Student: How does a binder grip a site that combines an acidic, exposed strand with helices bearing both greasy and charged side chains? The target is DNA-directed RNA polymerase subunit Rpo4, and the binder is an 83-residue minibinder.

Target sequence: MEDVEVLEEKYVPLAKVKEIIEKNKLDLHEVNIALEHATQFSKLKGKEAEKLMKELKESGVKLKEKAIVKIVDLLPKDEEELKILIEGIQPKLSEDERKKILEIVKKYVE

Starting binder: SEEEIRQLELQIGFGLIILESGRASPERRAEIRAQIRDLKRRLRDALARAGEEPDFVEFDVPVAPALSPTGFSFLRRYRVRLQ

The predicted pose of the binder on its target:
């Protein structure tokens, strides 16, 4: 039996990674570099990201997990951005589906 | 305490992620392996103070995009033998 085993991997928004690293005050060079990157590119606070992720999962629109994470991380402003963002990750969405997603995202954009 | 145990688990987890990434020099990898051995001992001690002597621990560790094989961030669940 291996001394170390990976049991599961679950996609999460960058804001969640940032939250965990900051909360636990880890002092490793490689972790600090990752935190610096997460701080530079994360747009939402961890709680907001989790809430948006949940709303997207519950929207009634079929979204793959990777697409949900990208939407949370990048906060697309319009249909064109959303179409580009999900290209190659999942099947195309209808105009109505895209509008529904954008209305949810708009709640988190300032 | 629970906070101490969680911090030791995360430190072990981040060390494992760095070793898997292949980004650390041989010298740095040796340091991290030594750190993980010490962290496991300290984790066993912290659990013993809480009345527990488990054979394994399971915990989640965040993986940043820079250390991710896919470029996506995720939580990785490890199972680590403490013996």

Tutor: The starting binder pairs its second strand with the target's strand, backbone to backbone, and lays its first helix and a long loop against the target's helices. Every structure and outcome here is computed, with nothing measured at the bench. Residues are the binder's unless I call them the target's.

Student: What do I18V and R28K, in the first and second helices, do?

Tutor: Predicted binding is about unchanged, so the start remains the working design. Valine still rests against target E30, while lysine loses arginine's salt bridge to it. That bridge seems dispensable here.

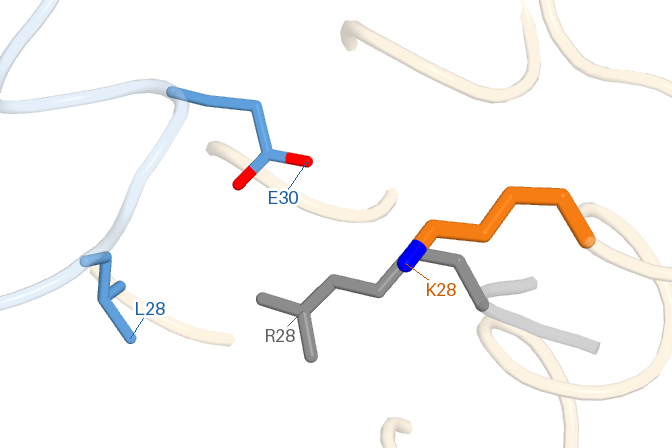
R28K beside target L28 and E30, with the old side chain gray, the new one orange and target residues blue. Dashes in these pictures mark polar contacts in a single prediction; the text counts only contacts that most of the models share.

Student: And R28A with P62D, in the first strand?

Tutor: This design is predicted to bind far worse. It has no reliable placement, so its contacts can't be read. P62 sat against target V17 and I20, where burying a charge could be costly, but neither swap is isolated.

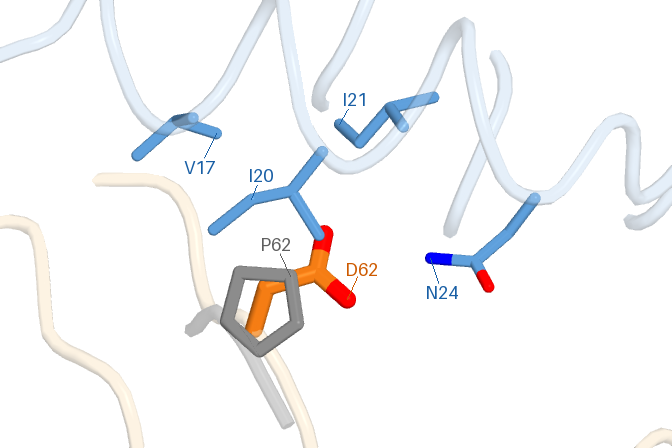
P62D with target V17, I20, I21 and N24.

Student: What about P62Y, the loop swap P65K, and R77K and Y78W in the second strand?

Tutor: Together they are inferior by the score. The second-strand swaps keep their contacts and Y62 adds target I21, but K65 loses proline's contact with target L14. S73 and L75 also lose contacts with target V12. Either loss might contribute.

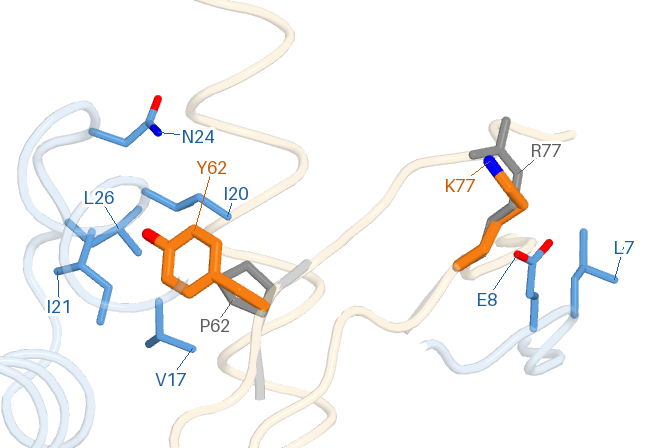
R77K and P62Y with target L7, E8, V17, I20 and I21.

Student: What happens with A66I alone, in the loop?

Tutor: It is expected to be a stronger binder and becomes the working design. Alanine had no steady partner, whereas isoleucine reaches target A34, probably burying more nonpolar surface.

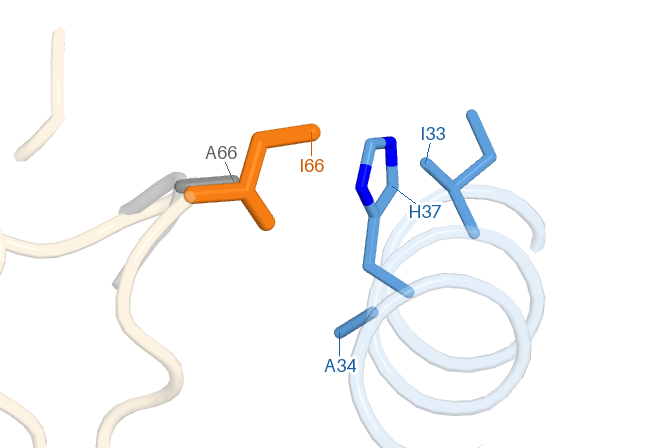
A66I near target I33, A34 and H37.

Student: How about R28G with V80L, in the second strand?

Tutor: The pair is predicted to bind worse. L80 reaches target V4 and K40 gains a salt bridge to target D3, but positions 28, 79 and 81 lose theirs to target E30, E5 and D3. Glycine may also loosen the helix.

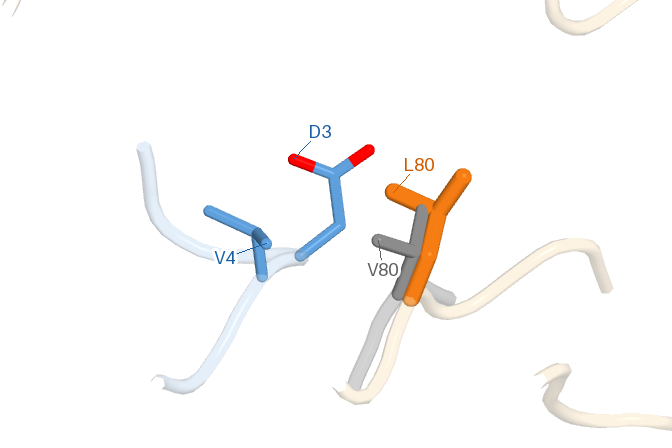
V80L beside target D3 and V4.

Student: And L67F, in the loop?

Tutor: That design is superior by the score and is carried forward. Leucine made no lasting contact, but the ring lies against target E30, and I66 now also reaches target I33. The larger side chain may help seat the loop on the target's helix.

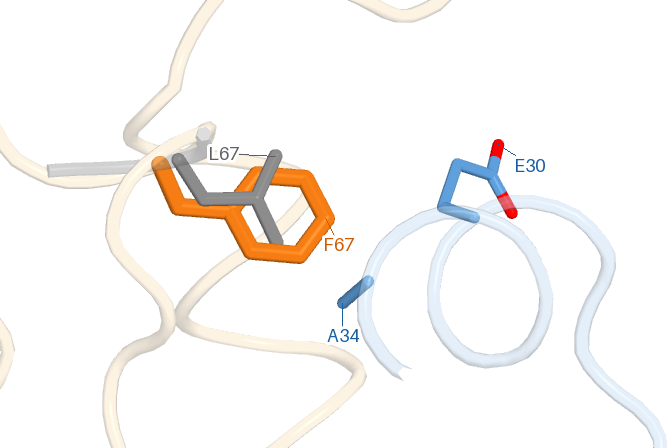
L67F with target E30 and A34.

Student: What does reversing a charge with E3R, in the first helix, do?

Tutor: The score stays level, and the swap isn't kept. Glutamate had no steady contact, and arginine only grazes target K23. Q7 loses its hydrogen bond to target N24 without evident cost.

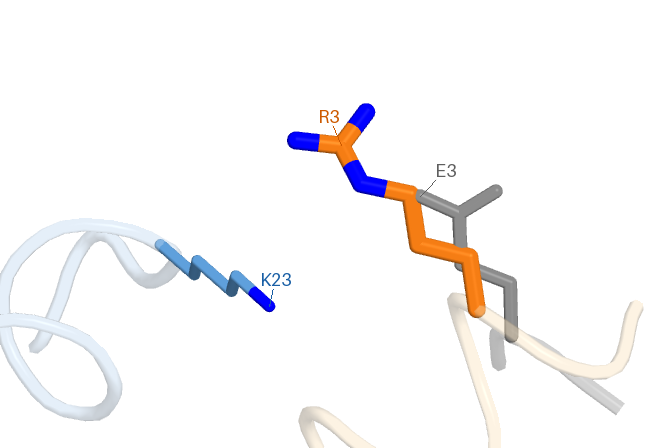
E3R near target K23.

Student: What of Q7R in that helix, with the loop swaps E52I, P65A and F72Q?

Tutor: A weaker binder is expected. R7 gives up the hydrogen bond to target N24, and A65 scarcely reaches target L14 and H37, where proline fitted. Those are plausible causes, since position 52 stays off the interface and Q72 keeps phenylalanine's partners.

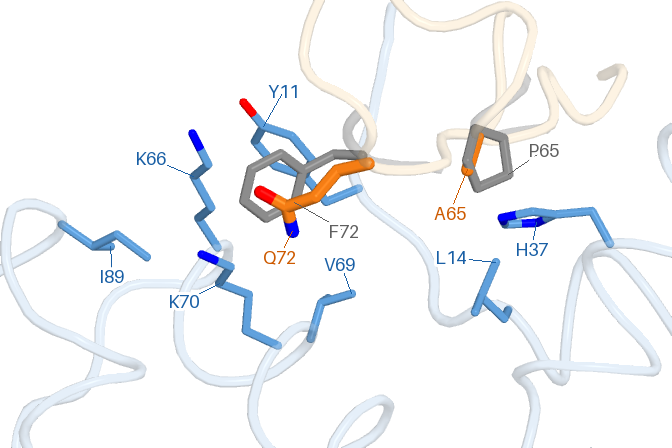
F72Q and P65A with target Y11, L14, H37, K66 and K70.

Student: How do A64F in the loop and F74L in the second strand fare?

Tutor: They are predicted to bind worse. Alanine only brushed target V17 and A34, while F64 presses on both, plus target I21, L35 and A38. Yet P65 loses target H37, and I66 loses target I33 and A34. As L74 keeps its partners, the bulky ring may be displacing its loop neighbours.

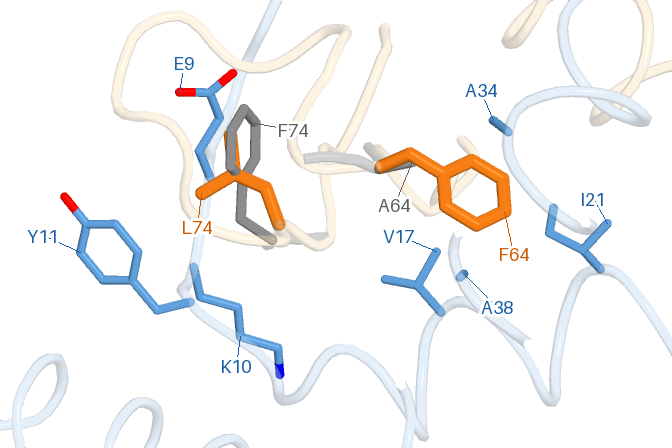
A64F and F74L with target E9, Y11, V17, I21, A34 and A38.

Student: And F14H in the first helix, with P65V, F74V and R76N?

Tutor: By the score, that is far inferior. H14 keeps target V31 but loses target I21 and L26, a greasy patch that probably suits phenylalanine better. V65 slips off target L14, and N76 loses the salt bridge to target E9, though V74 stays in contact. The blame can't be divided.

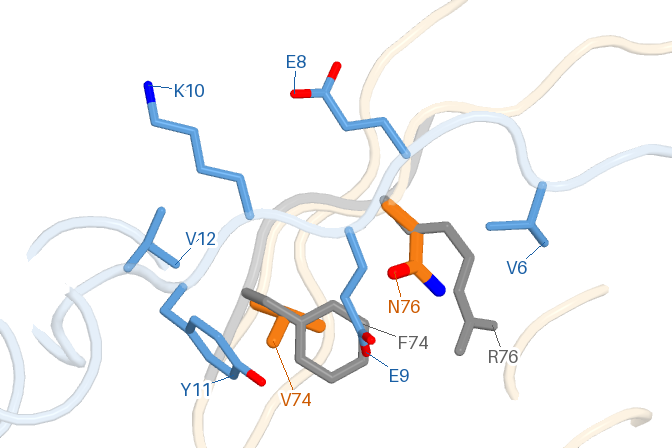
F74V and R76N along target V6, E8, E9, K10 and Y11.

Student: What about L10M, in the first helix?

Tutor: It is predicted to bind about equally well, so leucine stays. Both side chains lie against target I20 and N24, and their similar size and greasiness may make them interchangeable.

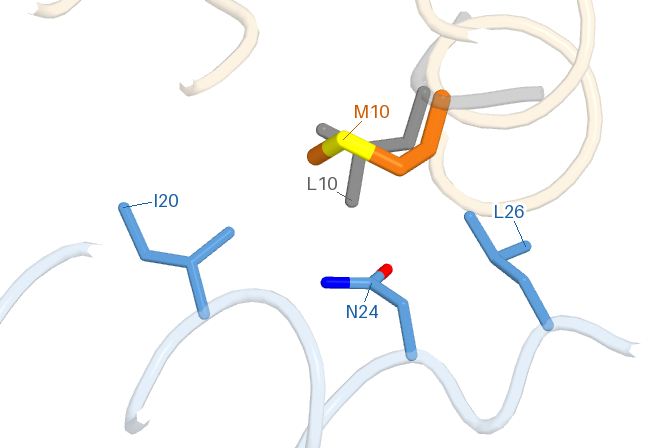
L10M with target I20, N24 and L26.

Student: What follows from I32L and Q35M in the second helix, with F72Q and F74K?

Tutor: This is predicted to bind better and becomes the working design. K74 still lies along target E9 and Y11, and adds a salt bridge to that glutamate. M35 settles on target L28, which glutamine only skimmed. L32 remains marginal, and Q72 drops target K70. The new charge pair and nonpolar contact may both help, but neither is isolated.

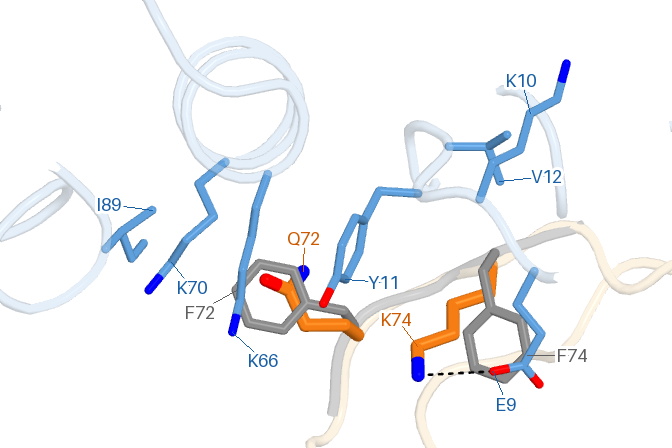
F74K and F72Q with target E9, Y11, K66 and K70.

Student: And E27Q, in the second helix?

Tutor: The score hardly moves, and the working design stands. Neither side chain holds a contact with the target.

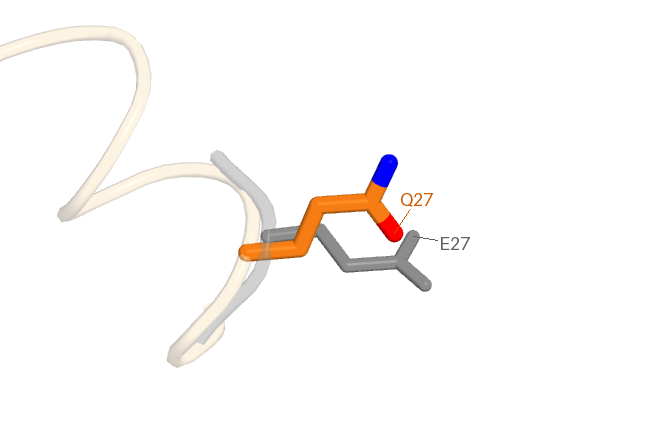
E27Q, with no target residue near enough to draw.

Student: What does R76H do by itself?

Tutor: It gives what is expected to be a weaker binder. Histidine still touches target V6 and E9, but the salt bridge to the latter is gone. This suggests that arginine's charge and reach matter here.

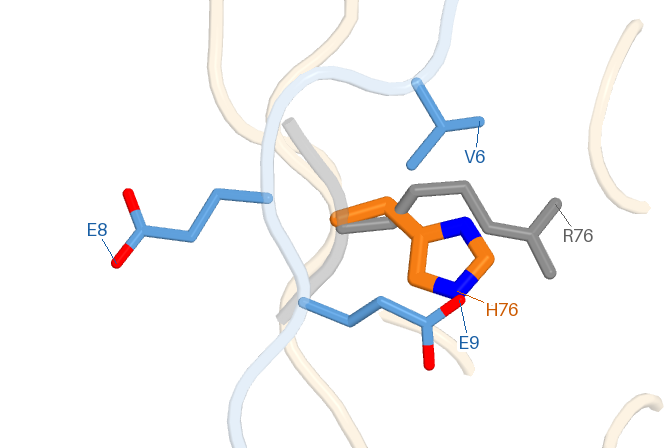
R76H beside target V6, E8 and E9.

Student: How about Q11L in the first helix, with A64P?

Tutor: The pair is superior by the score, and both are kept. Leucine retains target L26 and adds target L28. Proline fits against target V17 and A34 without the loop losses seen with phenylalanine, and may stiffen the loop. Either swap could be responsible.

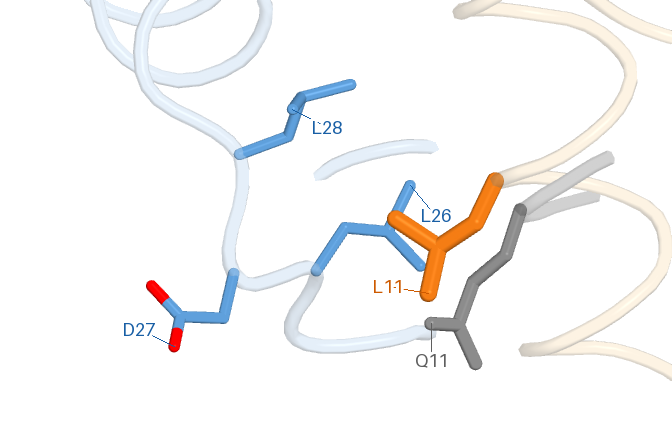
Q11L with target L26, D27 and L28.

Student: And K74M, L75K, R77Q and Y78E, all in the second strand?

Tutor: Binding is predicted to be worse, so they are dropped. Backbone pairing survives, but M74 loses the salt bridge to target E9, K75 its side-chain contact with target K10, and E78 its contact with target V6. R79's bridge to target E5 also goes. The acidic strand may repel the added glutamate.

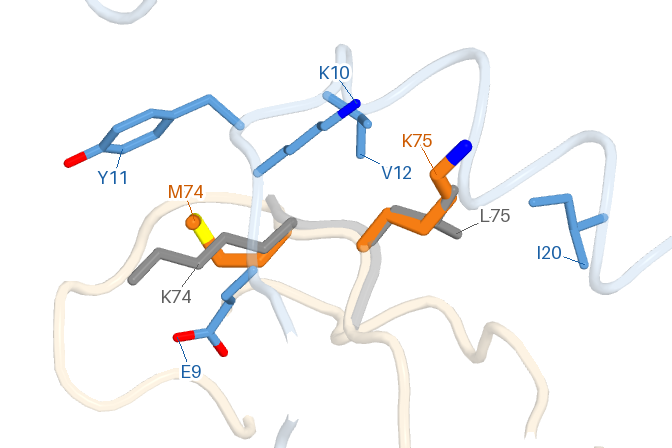
K74M and L75K with target E9, K10, Y11 and V12.

Student: Which design comes out best overall?

Tutor: The one carrying Q11L, I32L, Q35M, A64P, A66I, L67F, F72Q and F74K. It is predicted to bind far better than the start, with a confidently modelled interface.

Final binder: SEEEIRQLELLIGFGLIILESGRASPERRAELRAMIRDLKRRLRDALARAGEEPDFVEFDVPVPPIFSPTGQSKLRRYRVRLQ

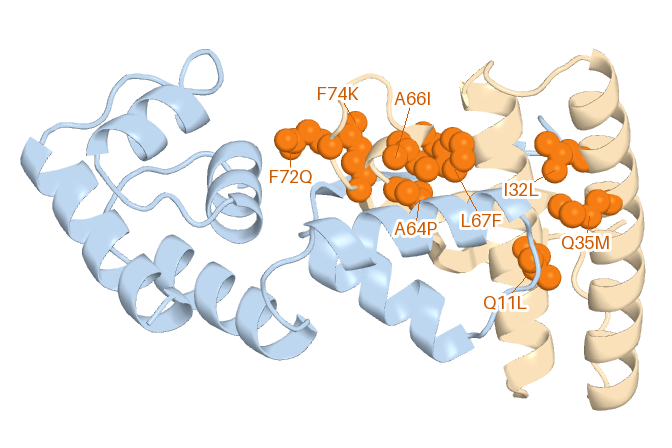
The final complex, with the target pale blue, the binder pale orange and side chains that differ from the start as orange spheres.

Student: So what does this target want from a binder?

Tutor: The predictions favor backbone pairing along the target's strand through positions 73, 75, 77, 79 and 81, with long positive side chains facing its acids: K74 and R76 for target E9, R79 for target E5, and R81 for target D3. Y78 covers target V4 and V6.

They also favor nonpolar side chains at 10, 11, 14 and 35, over target I20, I21, L26, L28 and V31. Compact prolines at 62, 64 and 65 fit against the target's helices, followed by larger hydrophobic residues at 66 and 67, the only gains traced to single swaps.

They argue against losing the charge at 76 and, less certainly because those swaps came in groups, against acids at 62 or 78, a polar residue at 14, a bulky ring at 64, or replacing P65.